# Design review: a helical minibinder against a glyoxalase-family protein

The binder covers one exposed helix of the target, the loop that follows it and a tyrosine on a nearby strand. The middle of that helix is largely hydrophobic, with acidic side chains on either side and accessible backbone at its end. The target is a bacterial glyoxalase/bleomycin resistance protein/dioxygenase.

Target sequence: MSARGLVHHIDLTVGDLARSRAFYERVLGFLGYRRSADDDNGSDWDRIGEPFHSIGILKARGDGAARTHDRYSPGLHHLAWTSDSREDVDRLYALLLEIGATILDAPADYPRYGPTYYAVFFADPDGLKLEYVHGATASER

Starting design, an 81-residue minibinder: MTLMEKLNELMARYDEYIAKVKAGELTPEEEKEADALRKEIEATLKAIRKEKGGETDPEYMEKLYGVVARFKEFREGLAAQ

A model of the two together, with the target as the first chain:
């Protein structure tokens, strides 16, 4: 399958780099990423494979450093990763509890989105909504 | 009482809802009660973690996995009901 048009990377601006680095190390590590870059302004995690992609975080600047994420302002509403199984959604939930992450919604079925849609919703340290989903169909949102 | 003792009490209460849902006897009101109790359990785990300075230990991890297992059991019972 061609990689044409697949997301190559996403960079997220974060308010506290150390706090977010610790959070994303645990979560992205669980999801199969490995940290590939690290400096005073940010970090990157790569998911090696076909296709390759990466997620980075960058330190906020100026007045932006005091803001938290507002998904009802124009911008990124939330980010979701695909899970292999319902059990793997539950395992991320256990990790989220272990690291003291903000749980928005514990693992549950969402038949409104599809008959097999199973997901956990959580937030990063800046309040960005995140999702781990199993059984989503291609057209569900 | 300690936060750990509170957690144990909340988990015992949650087990009553698990028994009801497995028996097919859970009402819509009781489902809302179980959901509220789940949130209280999550908050208590977070408070215990904060009390420990953000660190975890074998007792905390054992409780955490027990909590996750209970929530899964309830959810499965609800889907079968």
């Amino acid at each position: 399958m061609s990689a044409r048009g697949l997301v190559h990377h996403i960079d997220l601006t974060v308010g506290d780099l150390a706090r977010s680095r610790a959070f994303y190390e645990r979560v992205l590590g669980f999801l199969g990423y490995r940290r590939s870059a690290d400096d005073d302004n940010g970090s990157d995690w790569d998911r090696i494979g076909e296709p390759f992609h990466s997620i980075g975080i960058l330190k906020a600047r100026g007045d932006g450093a005091a803001r938290t994420h507002d998904r009802y302002s124009p911008g990124l509403h939330h980010l979701a990763w695909t899970s292999d199984s319902r059990e793997d959604v539950d395992r991320l939930y256990a990790l989220l509890l272990e690291i003291g992450a903000t749980i928005l919604d514990a693992p549950a079925d969402y038949p409104r989105y599809g008959p097999t849609y199973y997901a956990v919703f959580f937030a990063d340290p800046d309040g960005l909504k995140l999702e781990y989903v199993h059984g989503a169909t291609a057209s569900e949102r | 009482m300690t936060l750990m003792e509170k957690l144990n009490e909340l988990m015992a209460r949650y087990d009553e809802y698990i028994a009801k849902v497995k028996a097919g006897e859970l009402t819509p009101e009781e489902e809302k009660e179980a959901d509220a109790l789940r949130k209280e359990i999550e908050a208590t785990l977070k408070a215990i973690r904060k009390e420990k300075g953000g660190e975890t230990d074998p007792e905390y991890m054992e409780k955490l996995y027990g909590v996750v297992a209970r929530f899964k059991e309830f959810r499965e019972g609800l889907a079968a009901q």

All structures and binding effects here are computed, and none comes from experiment.

The binder meets this surface with its second and third helices. Each variant is made from, and compared with, the incumbent, meaning the best design so far. Edited positions always belong to the binder.

## The target helix and its end

The first variant changes E to T at position 42, in the second helix, where the glutamate lies against target Y93 and hydrogen-bonds to it. Predicted affinity is far lower, and the binder can no longer be placed reliably. Threonine is probably too short to reach the tyrosine, and its branched side chain is less suited to a helix.

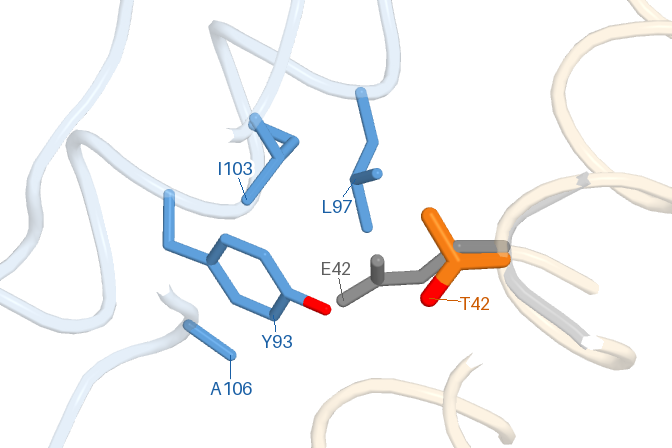
E to T at position 42, overlaid on the incumbent's pose, with the old side chain gray, the new one orange and target Y93, L97, I103 and A106 blue. Each close-up shows one of several predicted models, with close polar atoms joined by dashes; only those that persist from model to model count as bonds in the text.

In the third helix, V to M at position 68 replaces a valine resting on target Y93 and A94. The edit is predicted to impair binding severely, and no dependable bound arrangement emerges. The helices likely approach too closely here to accommodate a longer side chain.

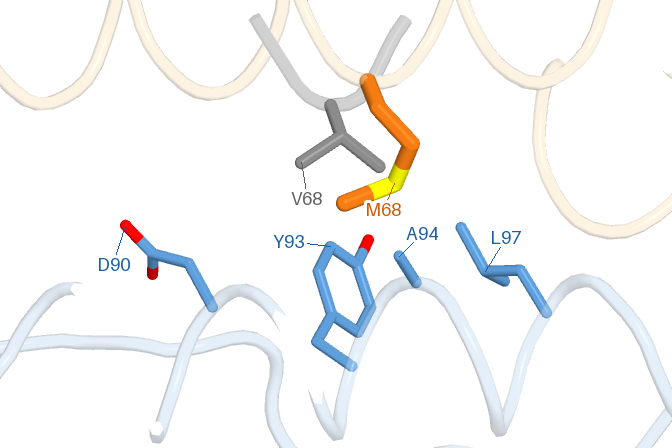
V to M at position 68, with target D90, Y93, A94 and L97.

R to S at position 49 alters a second-helix arginine that hydrogen-bonds to the backbone of target E98 and I99 and leans on I99 and G100. Predicted affinity is higher, and this variant becomes the incumbent. Serine keeps the bond to E98, and binder K46 now touches target G100, although binder Y60 loses its bond to the backbone of target L97. A small hydrogen-bond donor may let this design settle more comfortably against the end of the target helix.

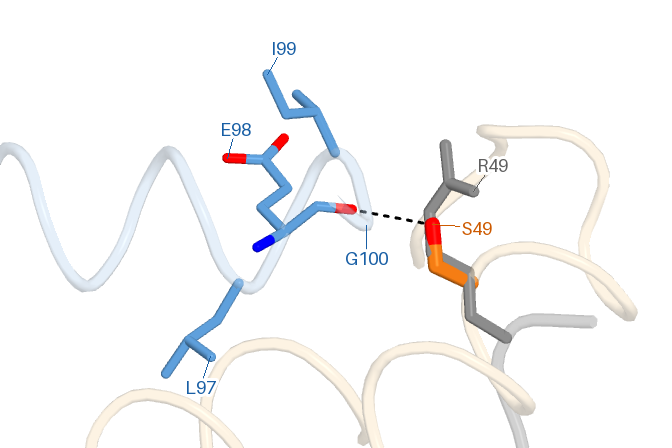
R to S at position 49, with target L97, E98, I99 and G100.

## The rim near target G100 and the scaffold behind it

E to K at position 55 reverses a charge in the loop between the second and third helices, where the glutamate has no lasting contact with the target. The edit is predicted to impair binding and is dropped. Lysine finds no partner either, so the contacts do not explain the loss.

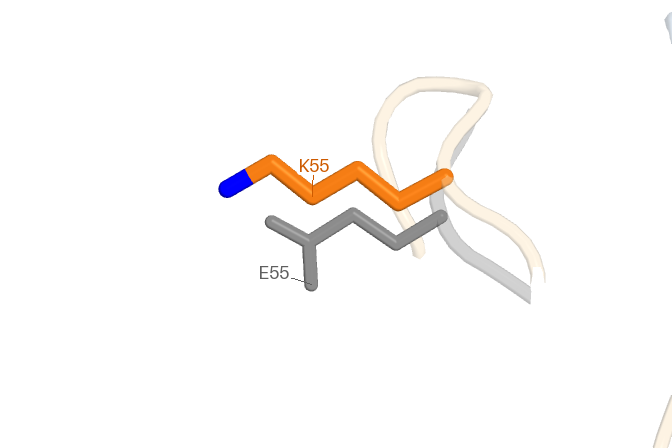
E to K at position 55, with no target residue near enough to draw.

M to I at position 11 concerns a first-helix methionine that also lies off the interface. This edit is predicted to improve binding, and it joins S49 in the incumbent. Isoleucine does not engage the target, so any benefit is presumably indirect, perhaps through how the binder's helices fit together.

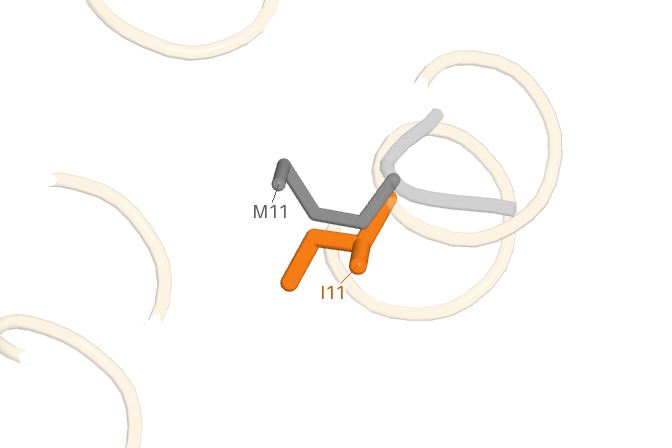
M to I at position 11, with no target residue in range.

The next variant changes S to R at position 49, where the incumbent's serine hydrogen-bonds to the backbone of target E98 and G100. Predicted affinity is lower, so serine stays. Arginine recovers its original contacts and binder R75 reaches target P107, but binder L45 leaves target L97, and binder K46 loses target G100 and T102. In this background, the longer side chain seems to cost its neighbours more than it contributes.

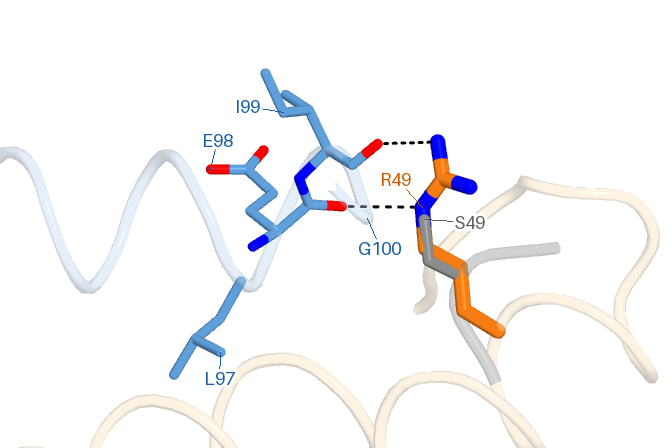
S to R at position 49, beside target L97, E98, I99 and G100.

P to E at position 58 replaces a proline early in the third helix that makes no persistent target contact. The variant has far lower predicted affinity and is set aside. Glutamate also stays off the target, while binder R75 gains target P107, L45 loses target L97 and K46 loses its bond to target T102. Proline may help define the start of this helix, and with it the alignment of the binding face.

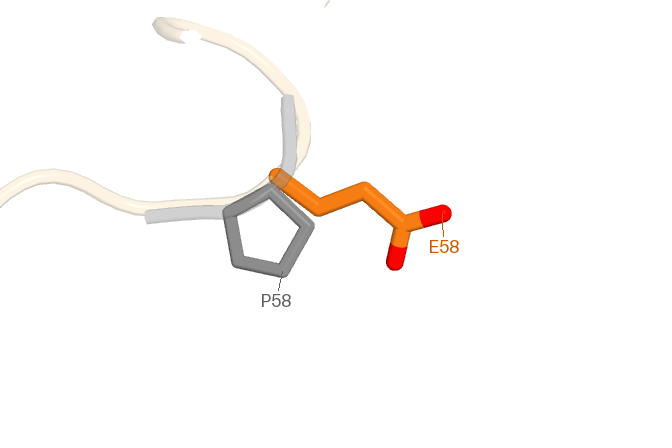
P to E at position 58, with no target residue close enough to show.

L to F at position 26 falls in the loop between the first two helices, where the leucine has no regular target partner. Binding is predicted to be greatly impaired. Phenylalanine has no partner either, and the new contacts elsewhere, from binder Y60 to the backbone of target L97 and from R75 to target P107, do not account for the result. The ring may fit poorly within the binder itself.

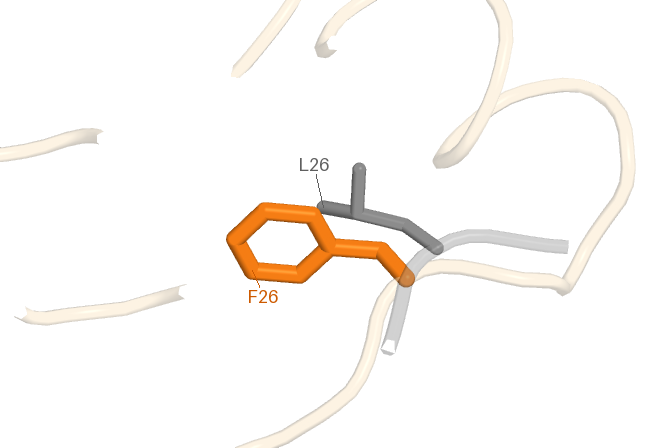
L to F at position 26, too far from the target for any of its residues to appear.

## Around target L97 and A106

L to V at position 45 shortens a second-helix side chain that sits against target L97. Predicted affinity is much lower. Valine still touches L97, and binder S49, M61 and V68 add contacts along the target helix. Along the target loop, however, binder R38 loses A106, E42 loses I103 and K46 loses T102. This suggests that leucine acts as a spacer, holding the binder where it can reach both helix and loop.

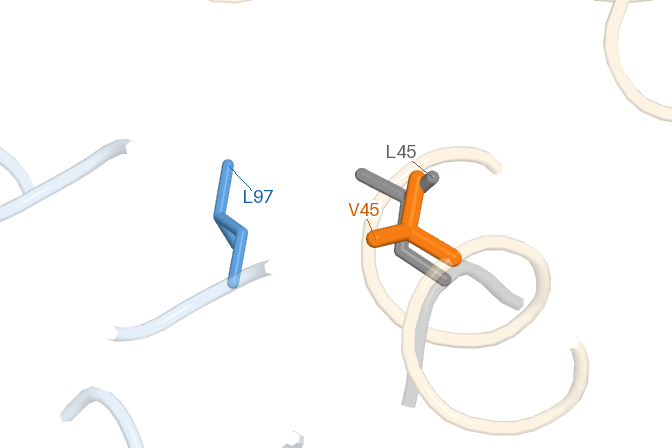
L to V at position 45, with target L97.

L to F at position 64 edits the third-helix leucine nestled among target A94, L97 and E98. The change is predicted to impair binding heavily, leaving the binder's placement uncertain. The shallow hollow between these residues probably cannot take a rigid aromatic ring.

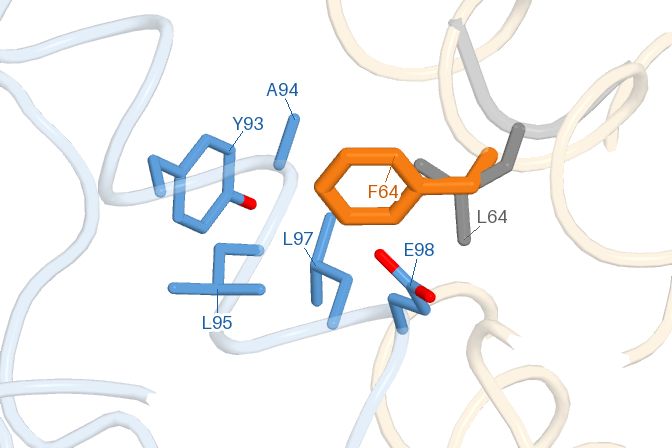
L to F at position 64, overlaid on the incumbent's pose, with target Y93, A94, L95, L97 and E98.

R to A at position 38 trims a second-helix arginine that touches target A106. Here predicted affinity falls a long way. Alanine makes no lasting contact, which suggests that a long side chain is needed to hold this edge of the site.

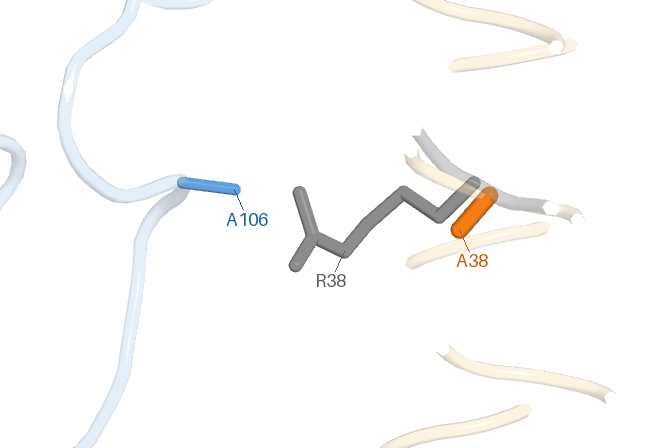
R to A at position 38, with target A106.

L to Q at position 64 puts a polar side chain of similar size in place of the leucine on target A94, L97 and E98. Predicted affinity is far lower, with no convincing model of the complex. Covering an amide without supplying hydrogen-bond partners is costly, so together with the phenylalanine result this points to a need for both leucine's shape and its hydrophobicity.

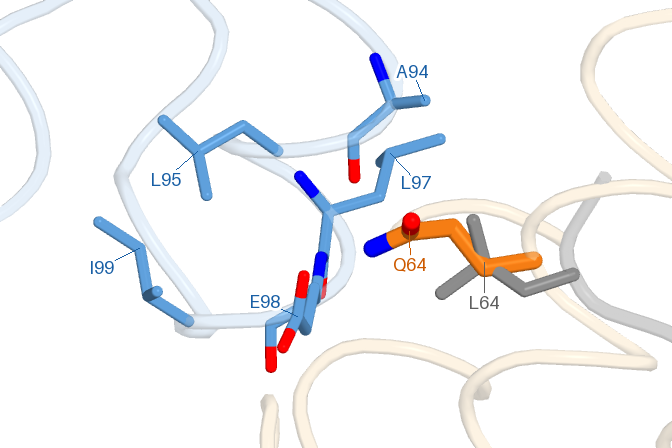
L to Q at position 64, overlaid on the incumbent's pose, with target A94, L95, L97, E98 and I99.

## The binder's third helix and its neighbours

The incumbent still differs from the start only by I11 and S49. The next variant combines K to N at position 46, S to H at position 49, V to L at position 68 and R to H at position 75. Binder K46 touches target G100 and bonds to T102, S49 bonds to the backbone of target E98 and G100, and V68 meets target Y93 and A94. Binder R75 forms a salt bridge with target D90 and lies against and hydrogen-bonds to Y118, close to the like-charged R86. Together the edits are predicted to impair binding severely, and the binder has no reliable position. Histidine is unlikely to preserve the salt bridge, and leucine may crowd the target helix, but no single edit can be blamed.

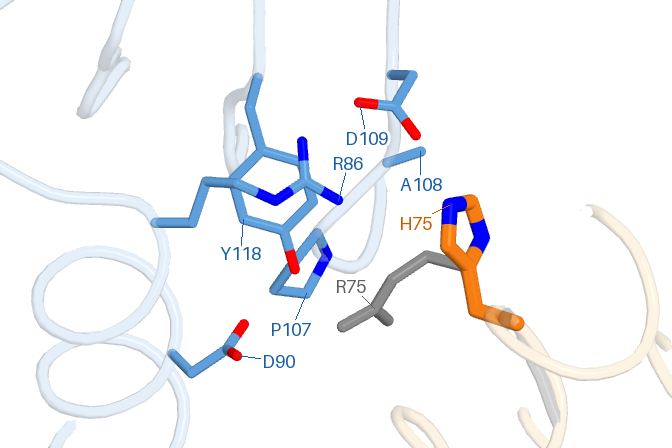
R to H at position 75, overlaid on the incumbent's pose, with target R86, D90, P107, A108, D109 and Y118.

Another variant combines L to A at position 26, S to R at position 49, E to K at position 55 and Y to F at position 60. Of the old residues, only S49 consistently engages the target, through the backbone of E98 and G100. Predicted affinity is higher, and all four edits pass into the incumbent. R49 bonds to the backbone of target E98 and I99 and rests on I99 and G100, while A26, K55 and F60 stay off the interface. As before with this arginine, binder R75 gains target P107, and binder L45 and K46 lose their contacts. Those shifts do not explain the gain. Since R49 and K55 each lower predicted affinity alone, the benefit may come from A26, F60 or the combination.

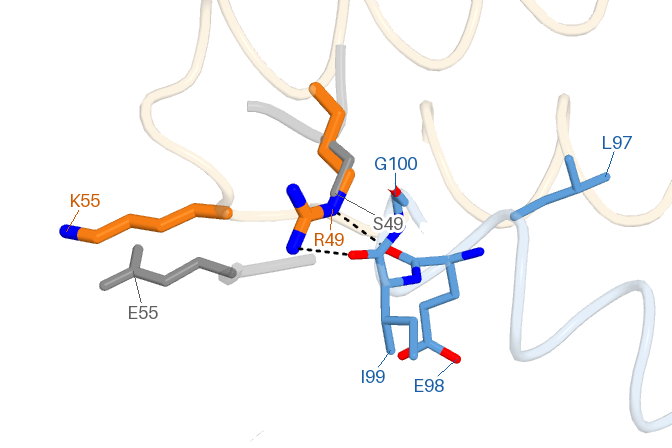
S to R at position 49 and E to K at position 55, with target L97, E98, I99 and G100.

Within the third helix, a variant combines L to F at position 64, V to W at position 68, F to Y at position 71 and K to R at position 72. Binder L64 sits among target A94, L97 and E98, V68 rests on target Y93 and A94, F71 lies against target Y93, and K72 only grazes target E87 and D90. The combination is predicted to impair binding greatly and is dropped, with the bound arrangement unresolved. Added bulk probably forces the helices apart. F64 is already very costly alone, so the effects of the other three edits remain unknown.

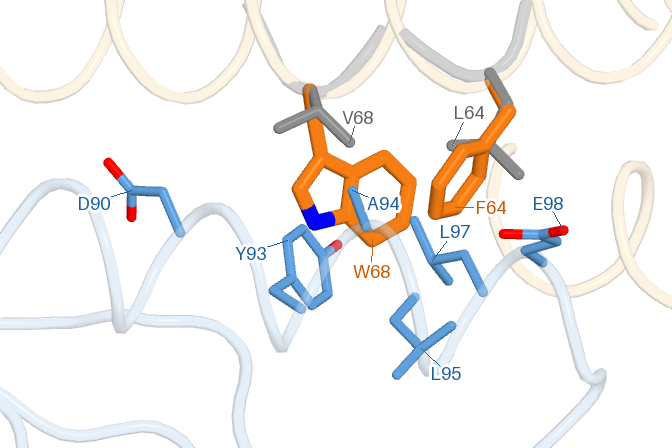
V to W at position 68 and L to F at position 64, overlaid on the incumbent's pose, with target D90, Y93, A94, L95, L97 and E98.

L to D at position 64 introduces a negative charge where the leucine meets target A94, L97 and E98. Predicted affinity is far lower, no trustworthy complex results, and leucine is retained. Aspartate probably gives up the hydrophobic contact while also repelling target E98.

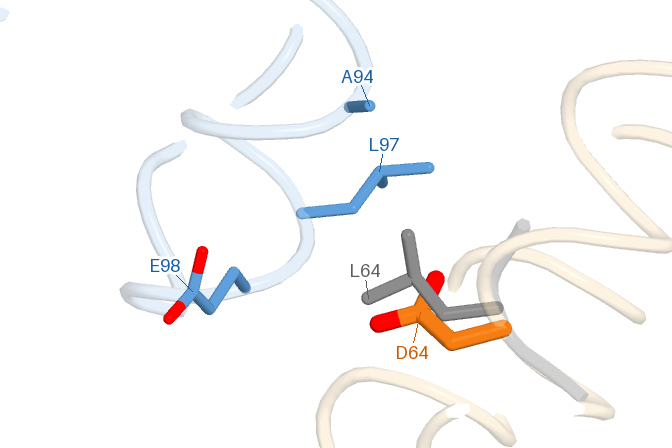
L to D at position 64, overlaid on the incumbent's pose, with target A94, L97 and E98.

## The whole interface

The best design overall differs from the start by I11, A26, K55 and F60, with position 49 back at its original arginine. Its predicted affinity is far higher than the starting design's, and its interface is modelled with confidence.

Final design: MTLMEKLNELIARYDEYIAKVKAGEATPEEEKEADALRKEIEATLKAIRKEKGGKTDPEFMEKLYGVVARFKEFREGLAAQ

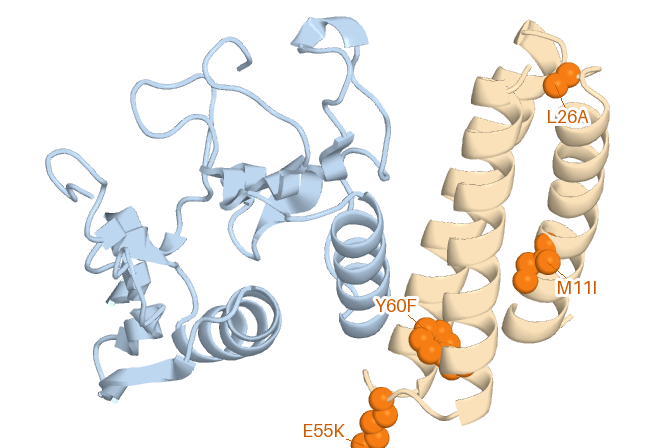
The final complex, with the target pale blue, the binder pale orange and the side chains that differ from the start as orange spheres.

The predictions favor a closely fitted hydrophobic face over target Y93, A94, L97 and E98. Binder L64 and the compact V68 form its centre, flanked by M61, Y65 and F71. Around it, they favor a glutamate at position 42 that bonds to target Y93, a long side chain at 38 that reaches target A106, and leucine over valine at 45. Arginine at 75 links target D90, P107 and Y118, although it is never edited alone. Position 49 suits a hydrogen-bond donor for the backbone at the end of the target helix, and both serine and arginine appear in incumbents.

The edits to avoid, on these predictions, are an aromatic, polar or acidic residue at position 64, more bulk at 68, shorter side chains at 38, 42 or 45, glutamate at 58 and phenylalanine at 26. None of the four net changes touches the target consistently, so the predictions favor preserving the binding face and exploring the scaffold that supports it.